How can a helical binder grip a surface made largely of loops and helix edges, where exposed backbone groups that need hydrogen-bond partners lie among small nonpolar patches? That is the problem posed by this site on cytochrome c from Acetobacteraceae, and the binder facing it is a 76-residue miniprotein.

Target sequence: MRSRFLFAMIAIASSSPAFAGDEGKALYLETCSGCHQASGQGQPGLAPPLSDRALWGGLGDAKARYIAAVMLSGLNGTIDAQGNRYEGLAMPPQSQLSDGQLASVATYVLDGLNGADAHVAADLLAALRQKPLSHSEIRAMRAAAVK

Starting binder: MTLEEFLEKVKEEQKKFEEKVANIIKDFQKKVKEAIGGSDEDLLEVVQMFLGEILYEVIQFHMKVTRQLEKLIASQ

Predicted starting complex, target first:
């Protein structure tokens, strides 16, 4: 019991989620925050908020698939969020980032910015890169969540 | 970081920005030609994506230069 507690403490320290969160936050600030802003609050006329607990709560189990699809395919069309309408610009795809990088950013947005206690796996990004969703499919996912 | 290192880094980022914009314009021209004779909605999507891609690269270039400037200031 005494030596097992020591080994458990070492194992926890070796797998610290702080390293994964640090990469996702750094990539978010480098890649996403120019439009979505540092805290994910968005900016009317430019980019919708990513700090939007109602959105992620409404997406439920689909939230990881939704954010992954948006990052890989981009998104066009009209989005209403937090009392603002976003139209006339598309979010461009971020497919230049690796599957692991996109997974880290997505996890940071869901967990770090929104407290959703979510982990996005690189295998999800790989699957969606192989079989991308259309913009209309992505918009349908969002519309179902925000009713 | 020296002033010379800063200016060289900015020049590198400017070259990358110019190459990305040129590629976006080439892709846009191709997609417009493909959308001619299609629906107005198809053409609108091509324009919206082009504007989003250009705006993204402008913002990214601005942020990258700003971060190099912050590094220069912090190194004094």
């Amino acid at each position: 019991m005494r030596s097992r507690f020591l080994f458990a403490m070492i194992a926890i320290a070796s797998s610290s989620p702080a390293f994964a969160g640090d990469e996702g936050k750094a990539l978010y600030l480098e890649t996403c925050s120019g439009c979505h802003q540092a805290s994910g609050q968005g900016q009317p006329g430019l980019a919708p908020p990513l700090s939007d607990r109602a959105l992620w709560g409404g997406l439920g189990d689909a939230k990881a698939r939704y954010i992954a699809a948006v990052m890989l395919s981009g998104l066009n069309g009209t989005i209403d969020a937090q009392g603002n309408r976003y139209e006339g610009l598309a979010m461009p795809p971020q497919s230049q980032l690796s599957d692991g990088q996109l997974a880290s950013v997505a996890t940071y947005v869901l967990d770090g910015l929104n407290g959703a206690d979510a982990h996005v796996a690189a295998d999800l990004l790989a699957a969606l890169r192989q079989k991308p969703l259309s913009h209309s499919e992505i918009r349908a996912m969002r519309a179902a969540a925000v009713k | 970081m020296t002033l010379e290192e800063f200016l060289e880094k900015v020049k590198e980022e400017q070259k990358k920005f110019e190459e990305k914009v040129a590629n976006i314009i080439k892709d846009f021209q191709k997609k417009v030609k493909e959308a001619i004779g299609g629906s107005d909605e198809d053409l609108l999507e091509v324009v919206q994506m082009f504007l989003g891609e250009i705006l993204y690269e402008v913002i990214q270039f601005h942020m990258k230069v700003t971060r190099q400037l912050e590094k220069l200031i912090a190194s004094q």

All structures and outcomes here are computed, not measured, with each effect judged from a predicted interface. Each candidate is made from the incumbent, the best design so far, and compared with it. Residues belong to the binder unless identified as the target's.

Candidate 1 is Glu53→Ile/Tyr56→Lys, on the second helix. Glu53 only grazes target Pro92, while Tyr56 rests against target Thr31, Pro92 and Gln94, hydrogen-bonding to the Thr31 backbone and to Gln94. Is the predicted effect on affinity positive, negative or null?

Result: Negative. Lys56 keeps target Pro92 and Gln94 but loses Thr31, and Ile53 adds nothing. Lysine probably cannot bridge the target's helix and loop as the phenol ring does.

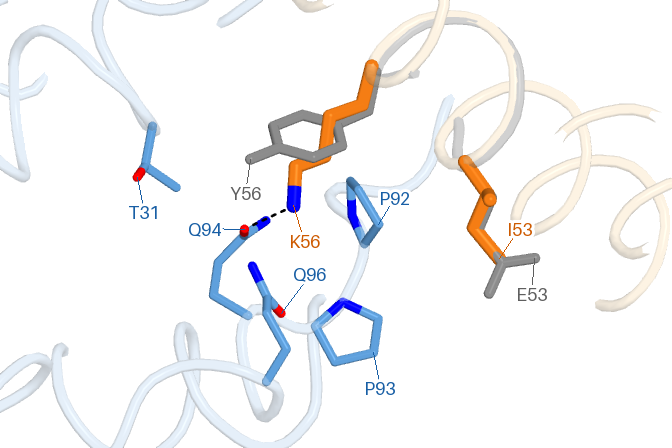
Tyr56→Lys/Glu53→Ile near target Thr31, Pro92 and Gln94, with old side chains gray, new ones orange and target residues blue. Here and below, any dashes link polar atoms that lie close in one sampled model; the description keeps to bonds found in a majority of the models.

Candidate 2, Glu53→Gln/Tyr56→Arg, changes the same peripheral glutamate and bridging tyrosine. Which tag fits its predicted binding: better, worse or tie?

Result: Worse. Arg56 meets target Pro92 and hydrogen-bonds to target Gln94 and the Pro93 backbone, while Gln60 picks up the target's Thr31 backbone. These polar links apparently do not make up for the ring's packing.

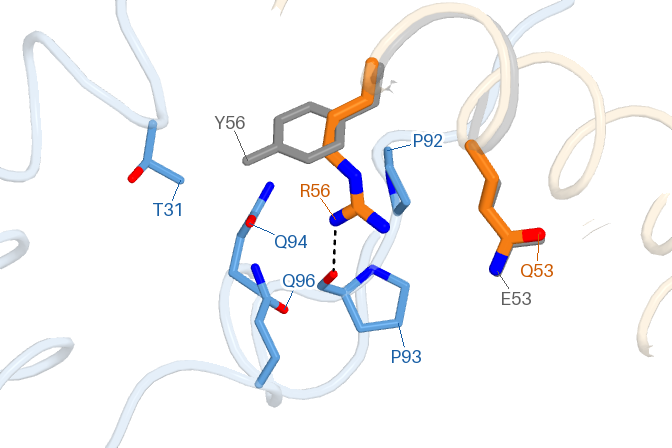
Tyr56→Arg/Glu53→Gln beside target Thr31, Pro92, Pro93 and Gln94.

Candidate 3 is Gln48→Asn/Tyr56→Ile/Arg67→Ala, all on the second helix. Gln48 lies against target Gly88 and shares a backbone hydrogen bond with target Ala90, Tyr56 forms its bridge, and Arg67 skims target Leu29 and Glu30. Is it worth synthesizing for tighter binding?

Result: No, it is predicted to bind far worse. The binder cannot be placed reliably, so there are no new contacts to read. Losing the tyrosine is a plausible cause, but the replacements cannot be separated.

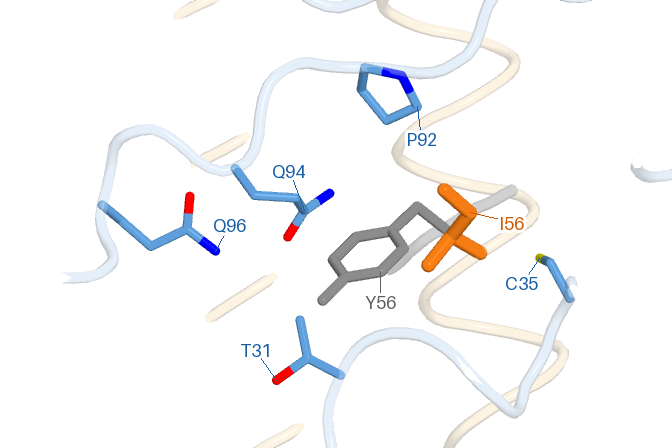
Tyr56→Ile with target Thr31, Cys35, Pro92 and Gln94.

Candidate 4 is Leu55→Lys/Arg67→Trp. Leu55, midway along the second helix, sits against target Leu46, and Arg67 is at the rim near target Leu29 and Glu30. Is the target expected to be held more firmly than by the incumbent?

Result: No, less firmly. Lys55 reaches target Leu46 and Leu89, and Trp67 finds no lasting partner. Gln48 gains a hydrogen bond to target Asn76 but loses its backbone bond to target Ala90. That loss, or the cost of putting a charge between leucines, may outweigh the added contacts.

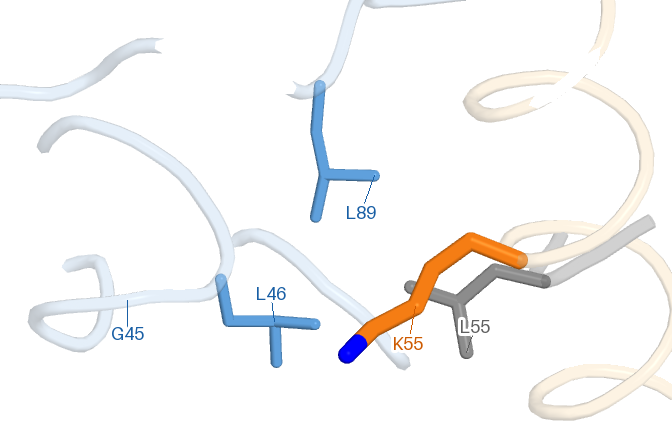
Leu55→Lys among target Gly45, Leu46 and Leu89.

Candidate 5 is Gly52→Ser/Leu55→Phe/Tyr56→Asp. Gly52 lightly brushes target Leu89, Ala90 and Pro92, about a turn from the bridging Tyr56 and from Leu55 on target Leu46. How does its modelled binding stack up against the incumbent's?

Result: Far behind. No dependable bound arrangement emerges. Crowding at positions 52 and 55 could contribute, as could exchanging a broad ring for a short acid.

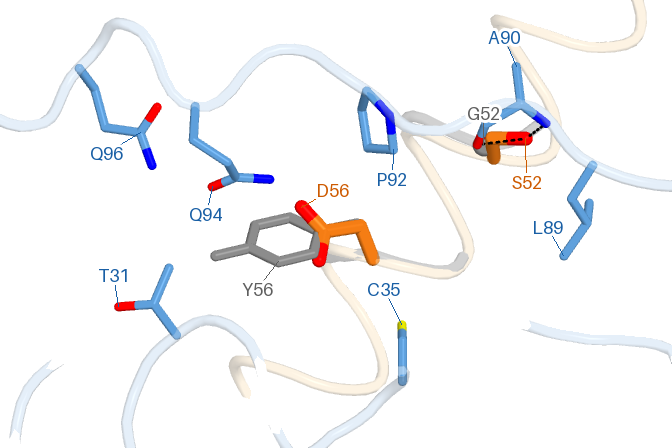
Tyr56→Asp/Gly52→Ser facing target Thr31, Leu89, Ala90, Pro92 and Gln94.

Candidate 6 is Leu51→Gly/Gly52→Tyr/Tyr56→His. Leu51 just reaches target Gly88 and Leu89, Gly52 faces the same loop, and Tyr56 spans target Thr31, Pro92 and Gln94. Is the computed effect on affinity positive, negative or null?

Result: Strongly negative. Tyr52 presses on target Leu89, Ala90 and Pro92, but Gly51 loses touch, His56 scarcely reaches the tyrosine's partners, and the backbone bond from Gln48 to target Ala90 disappears. Bulk at position 52 may hold the loop away, and a new glycine may also loosen the helix.

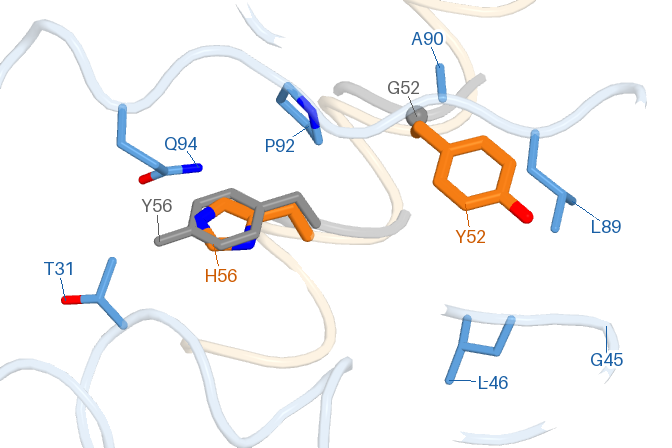
Tyr56→His/Gly52→Tyr with target Thr31, Leu46, Leu89, Ala90 and Pro92.

Candidate 7 is Gln48→Glu/Leu55→Met. Gln48 contacts target Gly88 and the Ala90 backbone, and Leu55 covers target Leu46. Should its predicted binding be tagged better, worse or tie?

Result: Better, and both replacements pass into the new incumbent. Glu48 keeps the old contacts and adds hydrogen bonds to target Asn76 and the Gly77 backbone. Met49 shifts from target Pro92 to Pro93 and His135, and Glu45 settles against that histidine. Since Met55 only grazes target Leu46, the likelier source of the gain is the carboxylate accepting hydrogen bonds from the loop, although neither replacement is tested alone.

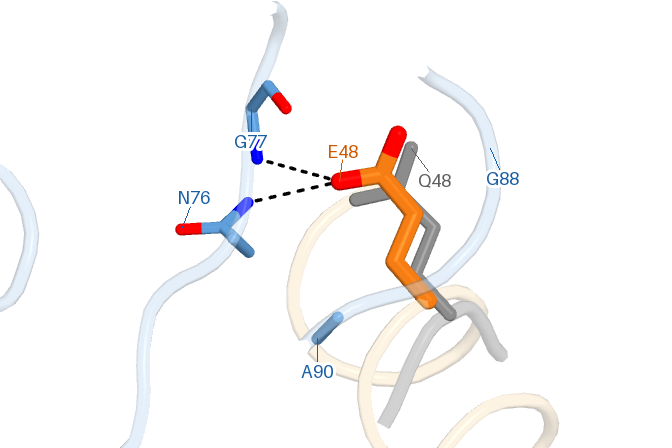
Gln48→Glu beside target Asn76, Gly77, Gly88 and Ala90.

Candidate 8, Ala22→Met/Gln29→Tyr, alters first-helix residues that have no persistent contact with the target. Does it merit synthesis if tighter binding is the goal?

Result: Probably not, as predicted binding looks unchanged. The larger side chains still do not engage the target, and the incumbent stays.

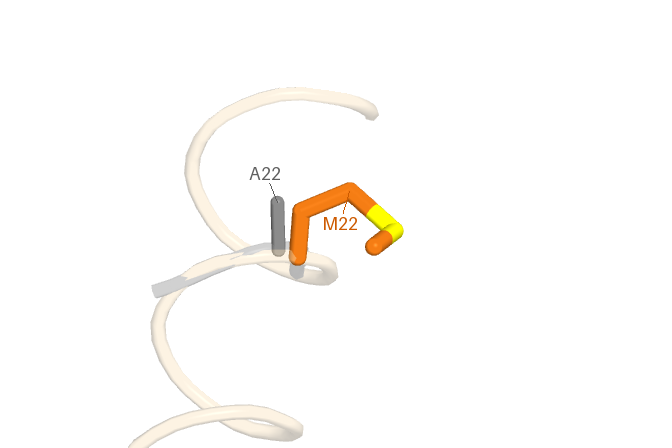
Ala22→Met, with no target residue close enough to draw.

Candidate 9 is Glu48→Phe/Glu53→Leu/Gln60→Thr. Glu48 hydrogen-bonds to target Asn76, Gly77 and Ala90, Glu53 skims target Pro92 and Pro93, and Gln60, farther along the helix, bonds to the target's Glu30 backbone. Is it predicted to hold the target more firmly?

Result: No, much less firmly. Phe48 retains target Gly88 and the Ala90 backbone bond but has no side-chain acceptor for the loop, and Thr60 falls out of contact. Leu53 does settle on target Pro92, which seems too little to offset the missing hydrogen bonds.

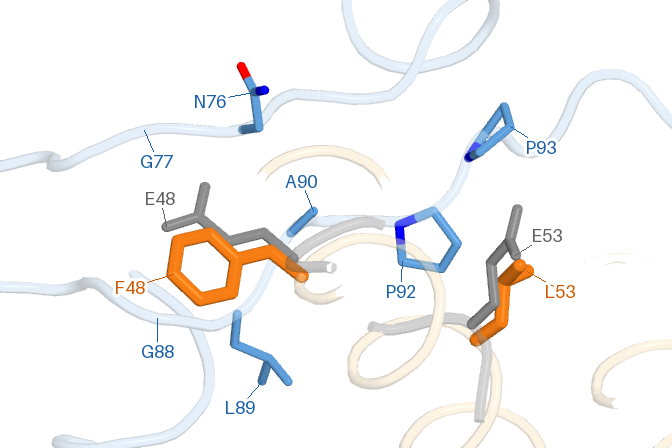
Glu48→Phe/Glu53→Leu near target Asn76, Gly77, Ala90, Pro92 and Pro93.

Candidate 10, Lys20→Asp/Asp42→Lys, reverses a charge on each helix, at positions with no regular target partner. Where does its predicted binding stand against the incumbent's?

Result: Roughly level. Neither new residue engages the target, which probably explains the indifference, and neither is kept.

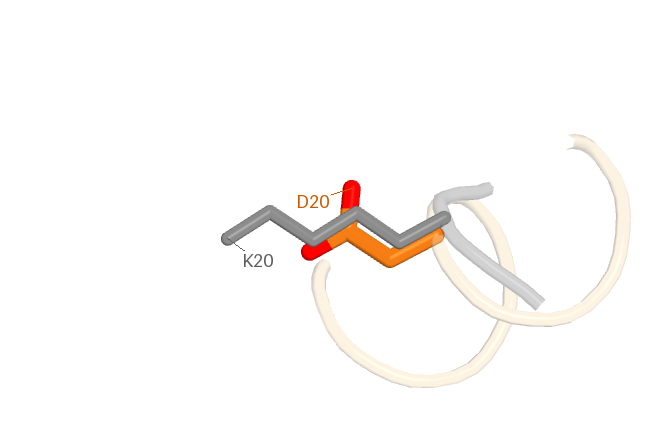
Lys20→Asp, with no target residue within drawing range.

Candidate 11 is Glu48→Asn/Ile59→Gln/Arg67→Tyr. Glu48 ties down the target's Asn76 and Gly77, Ile59 nestles against target Gly34 and Leu46, and in this incumbent Arg67 hydrogen-bonds to the target's Leu29 backbone. Is the expected effect on affinity positive, negative or null?

Result: Negative, by a wide margin. The complex is too uncertain for contacts to explain why. On chemical grounds, asparagine may be too short for the loop and glutamine too polar for the leucine patch.

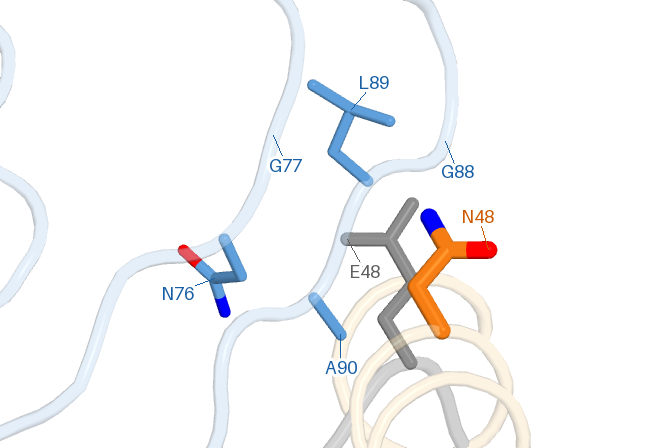
Glu48→Asn with target Asn76, Gly77, Gly88 and Ala90.

Candidate 12 is Thr66→Val/Arg67→Lys, late in the second helix. Thr66 has no settled target contact, while Arg67 bonds to the backbone of target Leu29. Is predicted binding better, worse or a tie?

Result: A tie, so the incumbent remains. Neither Val66 nor Lys67 holds on to the target, suggesting that the arginine's bond at the rim is worth little, perhaps because water readily takes its place.

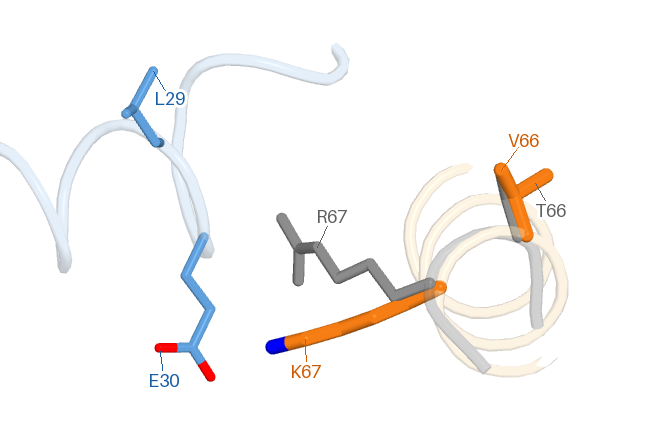
Arg67→Lys/Thr66→Val near target Leu29 and Glu30.

Candidate 13 is Glu45→Asp/Leu51→Phe. Glu45, early in the second helix, lies along target Asn76 and His135 and hydrogen-bonds to the histidine. Leu51 brushes target Gly88 and Leu89. Is this one worth making for a tighter grip?

Result: No, it is expected to bind worse. Asp45 hydrogen-bonds to both partners but no longer lies snugly against them, Met49 loses target His135, and Phe51 stays marginal. Glutamate's extra methylene may supply packing that hydrogen bonds cannot replace, though the phenylalanine may share the blame.

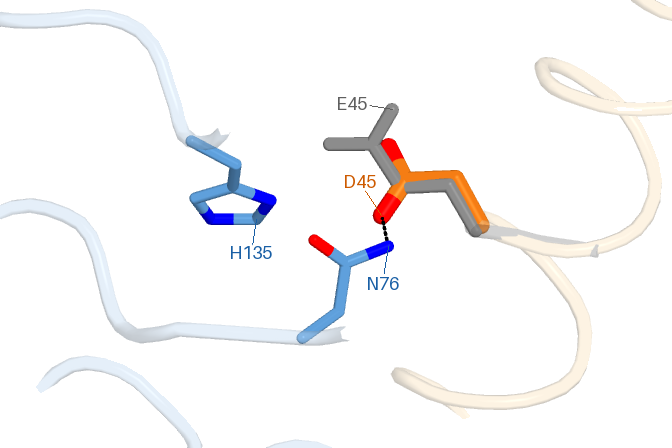
Glu45→Asp beside target Asn76 and His135.

Candidate 14, Glu18→Gln/Ala22→Met, changes first-helix positions that lie outside the interface. Is the target predicted to be bound more firmly than by the incumbent?

Result: No, about as firmly. Gln18 and Met22 likewise stay clear of the target, and the incumbent is unchanged.

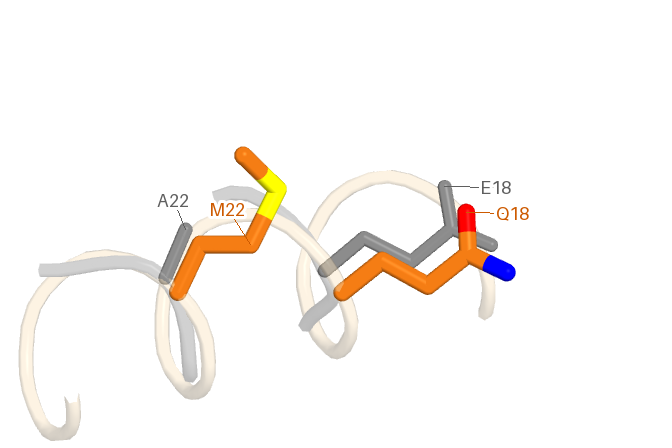
Glu18→Gln/Ala22→Met, with no target residue near enough to show.

Candidate 15 is Glu45→Lys/Tyr56→Met/Met63→Val. Glu45 engages target Asn76 and His135, Tyr56 bridges target Thr31, Pro92 and Gln94, and Met63, two turns on, covers target Gly34. How does its computed binding compare with the incumbent's?

Result: Far behind. Lys45 loses target His135, Met56 keeps only target Pro92, and Val63 hardly reaches target Gly34. Glu48 also gives up its bond to target Gly77. Fresh packing elsewhere, on target Leu89 and Pro92, apparently cannot compensate for losses along the length of the interface.

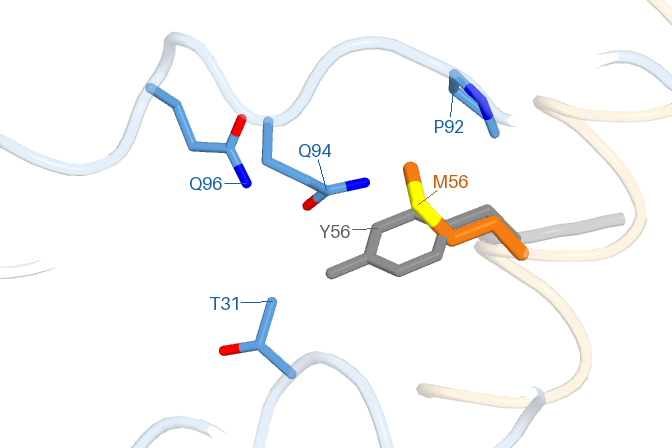
Tyr56→Met with target Thr31, Pro92 and Gln94.

Candidate 16 is Ala22→Met/Gln29→Tyr/Glu53→Tyr. Ala22 and Gln29 are away from the interface on the first helix, and Glu53 only skims target Pro92 and Pro93. Is the predicted effect on affinity positive, negative or null?

Result: Positive, and all three replacements are kept. Tyr53 lies against both prolines and Met55 closes on target Leu46, while Met22 and Tyr29 remain out of contact. Those two made no appreciable difference in candidate 8, which points to Tyr53. Aromatic faces pair well with proline rings, and tyrosine probably covers a patch that isoleucine and glutamine did not engage and leucine covered only in part.

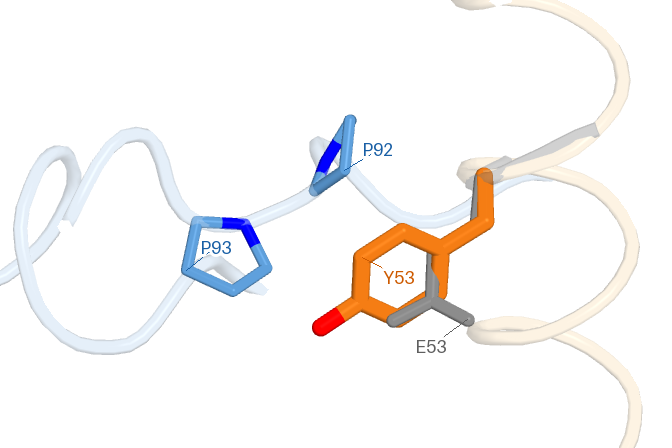
Glu53→Tyr beside target Pro92 and Pro93.

Candidate 16 is the best design overall. It carries Ala22→Met/Gln29→Tyr/Gln48→Glu/Glu53→Tyr/Leu55→Met, has a confidently modelled interface, and is predicted to bind far better than the starting binder.

Final binder: MTLEEFLEKVKEEQKKFEEKVMNIIKDFYKKVKEAIGGSDEDLLEVVEMFLGYIMYEVIQFHMKVTRQLEKLIASQ

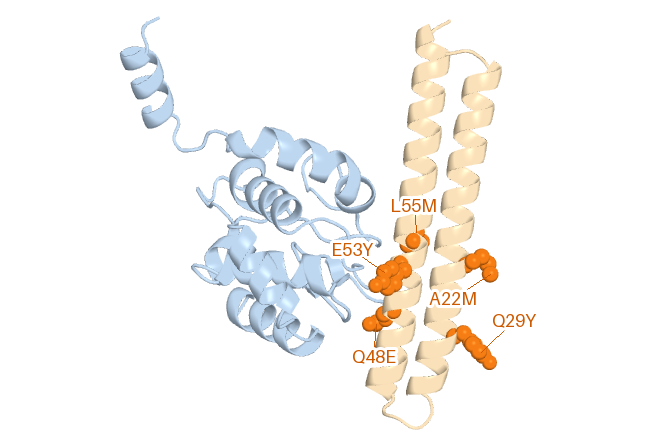
The whole final complex, with the target pale blue, the binder pale orange and side chains that differ from the start as orange spheres.

The predictions favor a binder that presents one face of its second helix, pairing polar groups with the target's exposed backbone and laying nonpolar surfaces over its glycines, prolines and Leu46. At one end they favor glutamate at 45, long enough to rest on target Asn76 while bonding to His135, and glutamate at 48, whose side chain meets target Asn76 and Gly77 while its backbone pairs with target Ala90. Met49 fills in against target Ala90, Pro93 and His135.

In the middle they favor tyrosine at 53 over the target's Pro92 and Pro93, and tyrosine at 56 linking target Thr31 to Pro92 and Gln94. Every candidate lacking Tyr56 falls behind, although each carries other replacements too. The best designs also keep glycine at 52, leucine or methionine at 55, nonpolar Ile59 and Met63 over target Gly34, and Gln60 reaching the target's Glu30 backbone.

The changes to avoid, all inferred from combined replacements, are removing the phenol at 56, adding bulk at 52, putting charged or polar groups at 55 or 59, shortening the side chains at 45, 48, 60 or 63, and giving up the acids at 45 and 48. The replacements tried on the first helix and at 42 and 66, along with lysine at 67, leave predicted binding about where it was.